Interviewer: The target is a bacterial serine acetyltransferase: MTSRKVGESFLFDVREDMRLILSYEGRSMDAKNILWAILACDAYMLLFTFRLRMLCKKYRIPFLNRLLRMFQTVFYAIELGNGIHLDHGVYFVHTLGTVVGGDARIGEGCVFFGNNTIGAARFQGSPVLERHVVIGAGVRVIGKINIGEESYLGANAVVVDDIPADWSTPPSFTASLGIP

The starting binder is an antibody Fv, with heavy (HC) and light (LC) chains each numbered sequentially: VH: EVQLQESGPSLVKPSQTLSLTCSVTGDSIAYRKWSWIRKFPGNKLEYMGYINLLGSTFYHPSLKSRISITRDTSKNQYYLQLNSVTTEDTATYYCASHSFAVWGAGTTVTVSS VL: DIVLTQSPATLSVTPGDSVSLSCRASQSVGSYFHWYQQKSHESPRLLIKYATTLESGIPSRFSGSGSGTDFTLSINSVETEDFGMYFCQQLYSQNPTFGGGTKLEIK

In silico complex, binder last:
Amino acid sequence: MTSRKVGESFLFDVREDMRLILSYEGRSMDAKNILWAILACDAYMLLFTFRLRMLCKKYRIPFLNRLLRMFQTVFYAIELGNGIHLDHGVYFVHTLGTVVGGDARIGEGCVFFGNNTIGAARFQGSPVLERHVVIGAGVRVIGKINIGEESYLGANAVVVDDIPADWSTPPSFTASLGIP
Amino acid sequence: EVQLQESGPSLVKPSQTLSLTCSVTGDSIAYRKWSWIRKFPGNKLEYMGYINLLGSTFYHPSLKSRISITRDTSKNQYYLQLNSVTTEDTATYYCASHSFAVWGAGTTVTVSS
Amino acid sequence: DIVLTQSPATLSVTPGDSVSLSCRASQSVGSYFHWYQQKSHESPRLLIKYATTLESGIPSRFSGSGSGTDFTLSINSVETEDFGMYFCQQLYSQNPTFGGGTKLEIK
Repeated sequence: MTSRKVGESFLFDVREDMRLILSYEGRSMDAKNILWAILACDAYMLLFTFRLRMLCKKYRIPFLNRLLRMFQTVFYAIELGNGIHLDHGVYFVHTLGTVVGGDARIGEGCVFFGNNTIGAARFQGSPVLERHVVIGAGVRVIGKINIGEESYLGANAVVVDDIPADWSTPPSFTASLGIP
Repeated sequence: EVQLQESGPSLVKPSQTLSLTCSVTGDSIAYRKWSWIRKFPGNKLEYMGYINLLGSTFYHPSLKSRISITRDTSKNQYYLQLNSVTTEDTATYYCASHSFAVWGAGTTVTVSS
Repeated sequence: DIVLTQSPATLSVTPGDSVSLSCRASQSVGSYFHWYQQKSHESPRLLIKYATTLESGIPSRFSGSGSGTDFTLSINSVETEDFGMYFCQQLYSQNPTFGGGTKLEIK
């Protein structure tokens, strides 16, 4: 198994995103399913356009970056900030009403159920979500906090403190837990 | 507190299908990944696969042709089905959360004529 | 597949001794690495997650170190309840693999 960091190779990034998104959908990596991802899978195409934005940022093509951001806002109703980091296979199940801002870092295979806010508290830094975190519909994750691997954030939870790995929050939870 | 418990037959004849159930309490299976692992005689552990929150599966390549992992969210259970078993499939079978922080107690299945 | 090689296969010690168990991965797994204890007739028990983080409820005499390919589980002053099997696991790949185990037994 070959492993690379996001941003080292555009072709690797978009292929790895495809593989992981297809896997979420129970689809093998073949020509029929690749075509399906391109033509019918909003989650993949959103992520692909984000990879293009990062490429535009790397090669200093600001007008195309702005156009791609406007495309995402118009067609997916999502705001993905210029400073964020998305690892491979981040899955936006529903894109509508989601904002990921600041310098937030989103781990491999995190799943967003929609209408989410992942953002910095002013002057305090941005969240880090470890891999395979599930973000329920309406969840807000705010501040310089870490959300541990495989955690589930229940619908409409407001999370302002660290969450350990393999933890589940109830719906409408406001996190202020000191986890030992 | 999350708890997992395996159930199913303790003896299966060669060429038959092994079917196991994992009952989960303390969490909803709809929103997390859930795994099956087995331990052979001689203490060798083998990861078998998982089912994710979308109902999609991953299977160990050596088992891919024979294995099926499914779930029933209304019963809060997920299932292992292993087709065409041989004596080499004799093992203790565990269900576990994908983070492997919580394991079931295990169920020993013997494949014998 | 990522192969994990544990050594030694068996380690015989007297209670009170301090020991180290080794696990080597065939390729880098970063910090996606766990240690387990399994006593007779029990399911595996997670001890150390992400190479160095002690799982809640595990005595502080256990510690983990390493990253990449070489990992060590240390037990400071072994107690009688610590005897049993110890397994390492990588979670870097989609196919998590386990080491062959180290048996910790009374001398």

Where does it sit?

Designer: On a site formed by the target's helical stretch from Glu16 to Glu25 and several loops. HC Leu53 and Leu54 cover a hydrophobic patch of target Tyr24, Tyr91, Phe113 and Val134, while other binder residues meet the acidic target residues Glu149, Glu150 and Asp166. Every structure and effect on binding here is a computed estimate, not a measurement.

Interviewer: Does HC Ser97 to Gly disrupt association with the target?

Designer: Yes, the prediction is that it does. Ser97, in CDR-H3, only grazes target Asp166, and the Gly design has no reliable pose. So small a contact hardly explains this, though Ser may help shape the loop.

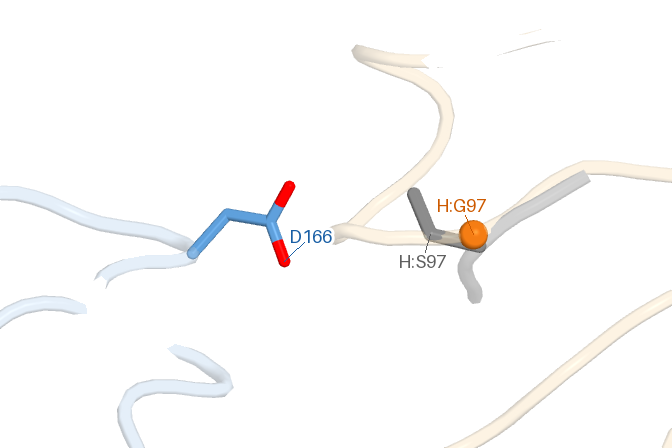
HC Ser97 to Gly near target Asp166, overlaid on the earlier pose, with the old side chain gray, the new orange and target residues blue. These views use one predicted model apiece and draw its polar contacts as dashes; a bond that most other predictions lack is treated as absent in the text.

Interviewer: Is binding lower or higher after LC Tyr50 to Phe?

Designer: Lower, as modelled. This CDR-L2 Tyr hydrogen-bonds to target Glu149 and rests against it and Ala165. Phe keeps the ring but gives no dependable pose, so a polar tip may suit these charged surroundings.

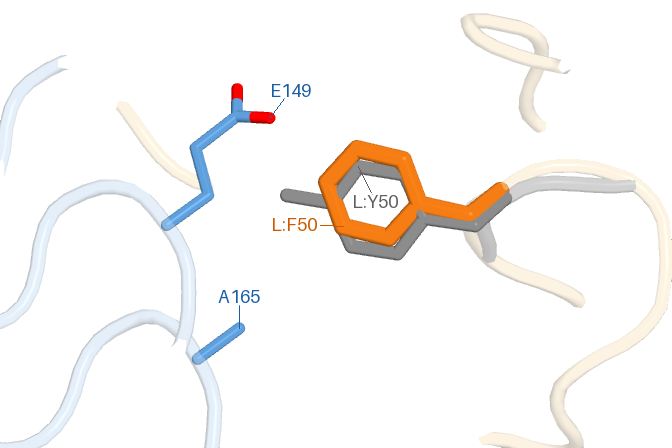
LC Tyr50 to Phe, overlaid on the earlier pose, with target Glu149 and Ala165.

Interviewer: Does binding get worse or better with HC Ser97 to Asp?

Designer: Worse, the prediction says, with no settled pose replacing Ser's light touch on target Asp166. Neighbouring carboxylates could repel, but Gly also loses, so charge is unlikely to be the whole explanation.

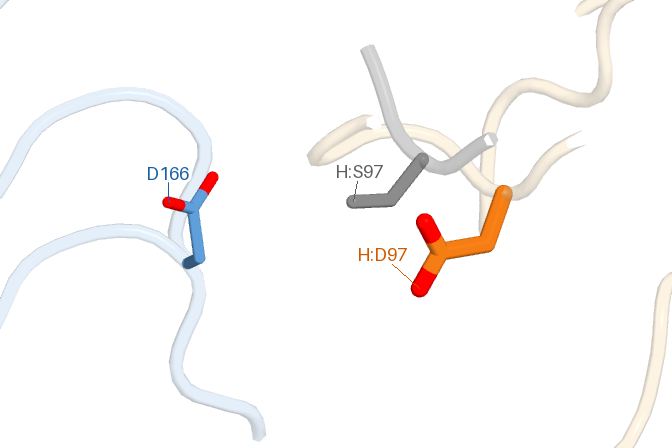
HC Ser97 to Asp beside target Asp166.

Interviewer: Say what HC Arg32 to His does to the interaction.

Designer: It loosens the predicted interaction. Arg32, in CDR-H1, forms a salt bridge with target Asp166 and a hydrogen bond to target Ser168. The His design finds no convincing placement, perhaps because His is shorter and mostly uncharged.

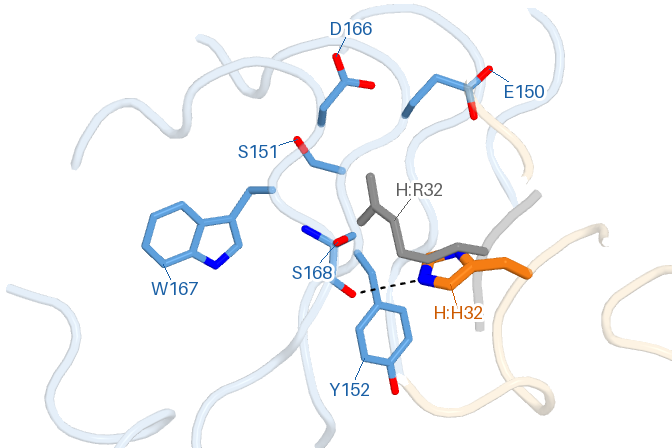
HC Arg32 to His, with target residues including Glu150, Asp166 and Ser168.

Interviewer: Does LC Tyr32 to Leu reduce affinity?

Designer: Yes, it reduces the expected affinity. The CDR-L1 ring lies against target Arg131 and Glu149, and with Leu the pose becomes uncertain. A flat ring with a polar edge probably suits those long, charged side chains better than a branched hydrocarbon.

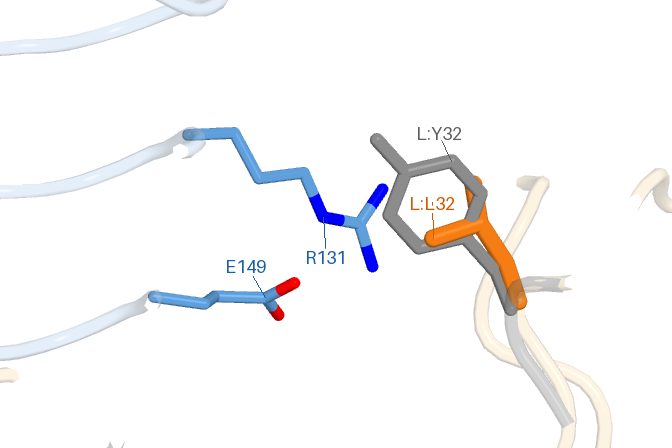
LC Tyr32 to Leu, overlaid on the earlier pose, with target Arg131 and Glu149.

Interviewer: Say we put LC Tyr92 to Met into the binder. Gain, loss, or no real change?

Designer: A predicted loss. Tyr92, in CDR-L3, both touches and hydrogen-bonds to target Ser3. Met lacks the ring and the hydroxyl, and yields no trustworthy pose, so either could matter.

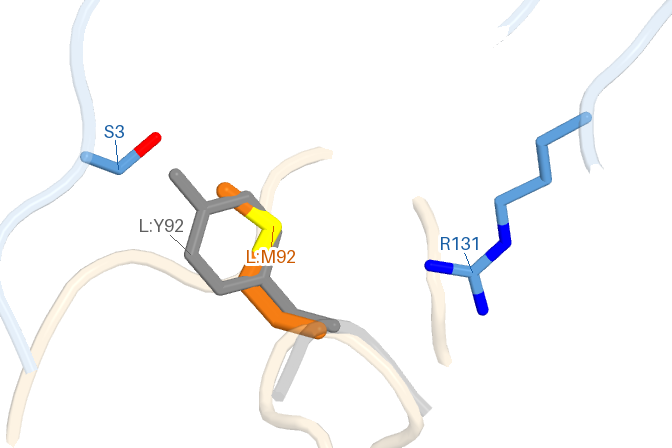
LC Tyr92 to Met, overlaid on the earlier pose, with target Ser3 and Arg131.

Interviewer: Does LC Tyr92 to Phe disrupt association?

Designer: Yes, modelled association suffers, and the pose is unresolved. Phe retains the ring but cannot make Tyr's hydrogen bond to target Ser3. Together with the Met result, that points to the hydroxyl.

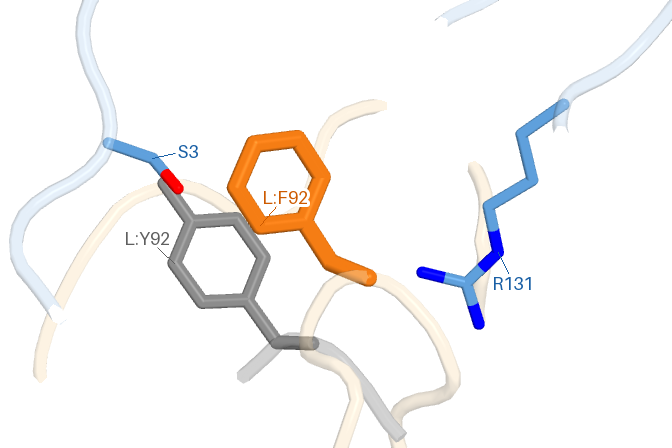
LC Tyr92 to Phe, with target Ser3 and Arg131.

Interviewer: Is binding lower or higher after LC Ser93 to Lys?

Designer: Predicted binding is lower. Ser93, in CDR-L3, just brushes target Met1, and the Lys design has no reliable placement. A long, charged side chain may fit poorly here, but the contacts leave the cause open.

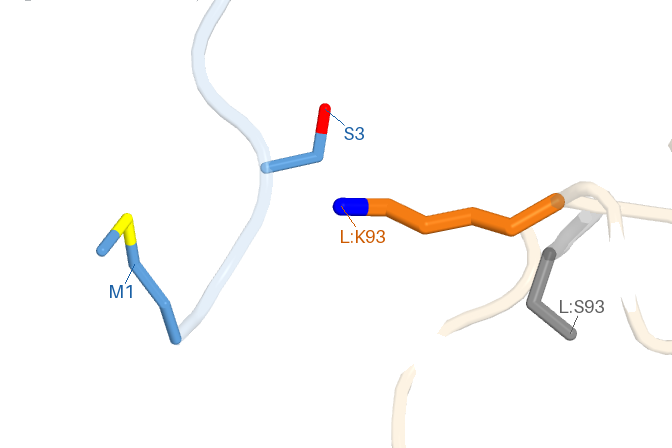
LC Ser93 to Lys near target Met1 and Ser3.

Interviewer: Does binding get worse or better with HC Ile29 to Val?

Designer: Better, by the prediction, and this design replaces the start as the running best. Neither residue makes lasting target contact from this CDR-H1 position. The pose shifts, and LC Tyr50 loses its hydrogen bond to target Glu149. The contacts don't explain the gain, though removing a methyl group might let the loop settle differently.

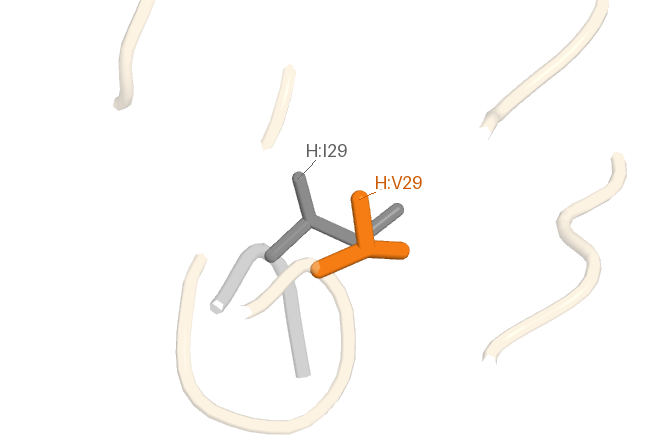
HC Ile29 to Val, with no target residue close enough to draw.

Interviewer: With Val29 carried forward, what does LC Gly30 to Leu do to the interaction?

Designer: It greatly loosens the modelled interaction. Gly30, in CDR-L1, has no persistent target contact, yet Leu leaves no credible pose. The loop may need Gly's backbone freedom or lack room for a bulky side chain.

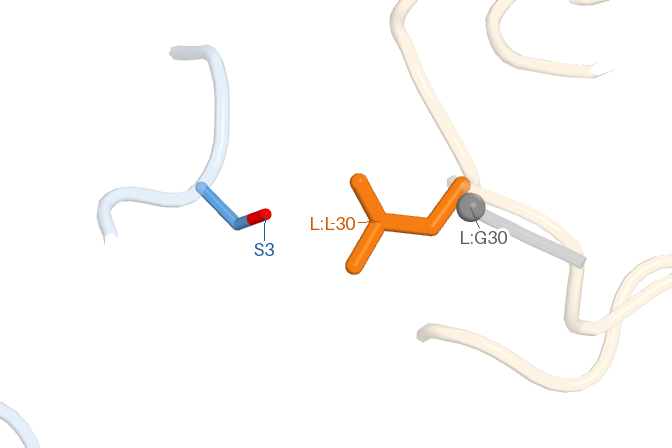
LC Gly30 to Leu, overlaid on the earlier pose, near target Ser3.

Interviewer: On this running best, does LC Tyr50 to Phe reduce affinity?

Designer: Yes, predicted affinity falls sharply, and the pose is undetermined. Tyr50 here only leans on target Glu149, so losing their earlier hydrogen bond cannot be the reason. The hydroxyl may simply be more compatible with a polar environment.

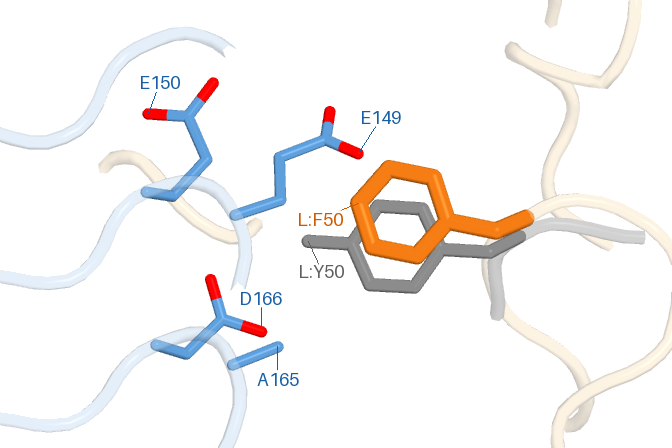
LC Tyr50 to Phe, overlaid on the earlier pose, with target Glu149, Glu150, Ala165 and Asp166.

Interviewer: Say we make HC Leu54 to Ala. Gain, loss, or no real change?

Designer: A large computed loss. Leu54, in CDR-H2, nestles against target Tyr24, Tyr91 and Phe113, whereas the Ala design has no firm pose. A lone methyl group presumably cannot fill the space among those rings and shield them from water.

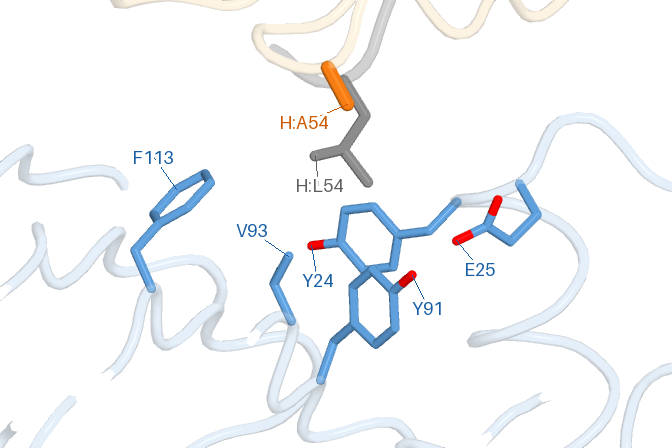
HC Leu54 to Ala, overlaid on the earlier pose, with target residues including Tyr24, Tyr91 and Phe113.

Interviewer: Does LC Glu55 to Met disrupt association?

Designer: No, predicted association is strongly promoted, and this becomes the running best. Neither Glu nor Met holds a target contact at this CDR-L2 position. Elsewhere, HC Tyr50 gains a hydrogen bond to the backbone of target Ser23, and LC Tyr92 now hydrogen-bonds to target Glu16 and Arg19. HC Ser99 loses its hydrogen bond to target Asp166, and LC Tyr50 leaves target Glu149. The effect looks indirect, and removing a negative charge may ease the approach to the target's acidic loops.

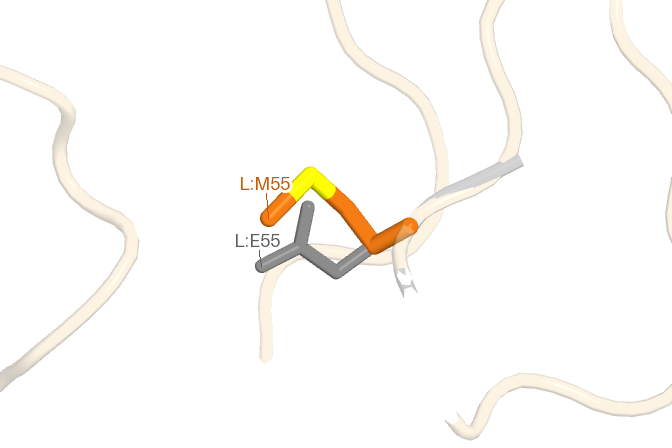
LC Glu55 to Met, with the old binder overlaid on the new pose and no target residue close enough to draw.

Interviewer: With Val29 and Met55 in place, is binding lower or higher after LC Tyr50 to Leu?

Designer: Lower, in the prediction. Tyr50 now rests on target Arg131, as does Leu. HC Tyr31 gains contact with target Phe113, but HC Ser56 comes away from target Glu25, and LC Tyr92 loses its hydrogen bond to target Glu16. Like Phe, Leu is wholly nonpolar, which again suggests a preference for Tyr's polar tip.

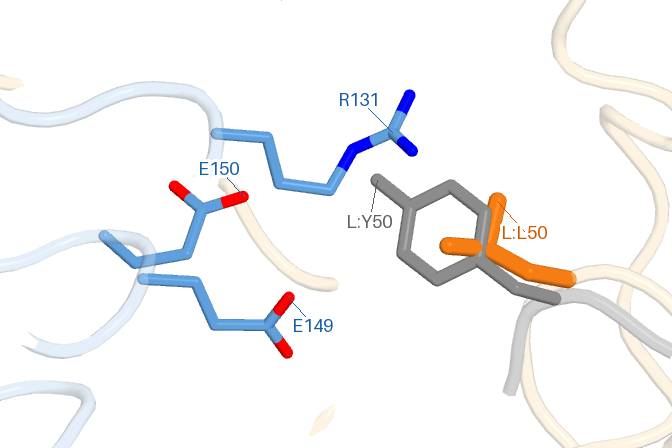
LC Tyr50 to Leu, with target Arg131, Glu149 and Glu150.

Interviewer: Does binding get worse or better with LC Lys49 to Tyr?

Designer: Much worse, as predicted. Although it belongs to the framework, Lys49 forms a salt bridge with target Glu149. The Tyr design has no dependable pose, plausibly because a bulky, neutral ring cannot replace that charge pairing.

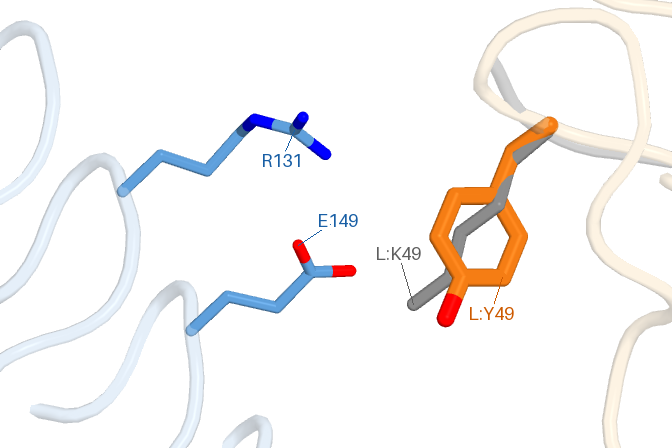
LC Lys49 to Tyr, overlaid on the earlier pose, with target Arg131 and Glu149.

Interviewer: Say what HC His98 to Gln does to the interaction.

Designer: It tightens the predicted interaction and becomes the running best. His98, in CDR-H3, has by now lost its starting hydrogen bond to target Glu150 and merely rests against it. Gln keeps the contact and restores the bond, perhaps because its flexible amide reaches the target residue more easily. LC Ser67 also gains a hydrogen bond to the backbone of target Met1.

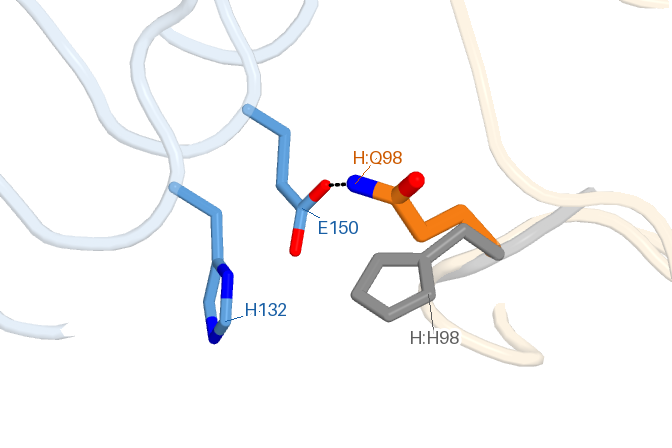
HC His98 to Gln, with target His132 and Glu150.

Interviewer: Which design is best overall?

Designer: The one combining HC Ile29 to Val, LC Glu55 to Met and HC His98 to Gln. It is predicted to bind far better than the start, with a confidently modelled interface. Its sequence is: VH: EVQLQESGPSLVKPSQTLSLTCSVTGDSVAYRKWSWIRKFPGNKLEYMGYINLLGSTFYHPSLKSRISITRDTSKNQYYLQLNSVTTEDTATYYCASQSFAVWGAGTTVTVSS VL: DIVLTQSPATLSVTPGDSVSLSCRASQSVGSYFHWYQQKSHESPRLLIKYATTLMSGIPSRFSGSGSGTDFTLSINSVETEDFGMYFCQQLYSQNPTFGGGTKLEIK

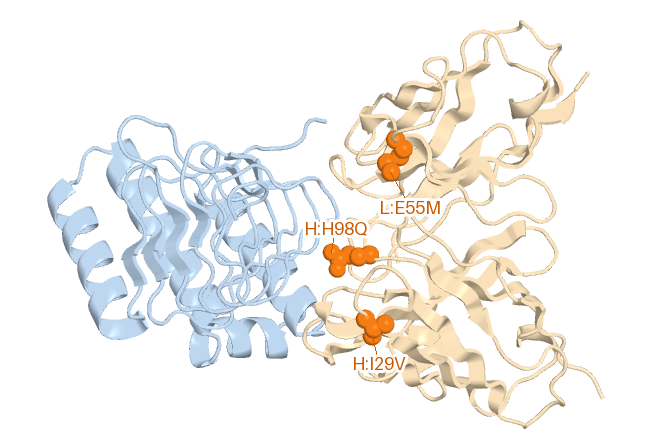
The whole final complex, with the target pale blue, the binder pale orange and side chains that differ from the start as orange spheres.

Interviewer: What does this target want from a binder?

Designer: The predictions favor substantial hydrophobic side chains on its aromatic patch, where HC Leu54 meets target Tyr24, Tyr91 and Phe113, with HC Leu53 alongside. Around the acidic loops they favor positive charges and hydrogen-bond donors: LC Lys49 for target Glu149, HC Gln98 for target Glu150, and HC Arg32, which ends up bonding to target Ser168 and the Glu150 backbone.

They also favor Tyr at LC positions 32, 50 and 92, which finally meet target Glu108, target Arg131, and target Glu16 and Arg19, respectively. Away from direct contact, they prefer Val at HC 29 and Met at LC 55.

The changes they disfavor are making those tyrosines nonpolar, shrinking HC Leu54, replacing the basic HC Arg32 or LC Lys49, enlarging LC Gly30 or Ser93, and swapping HC Ser97 for Gly or Asp.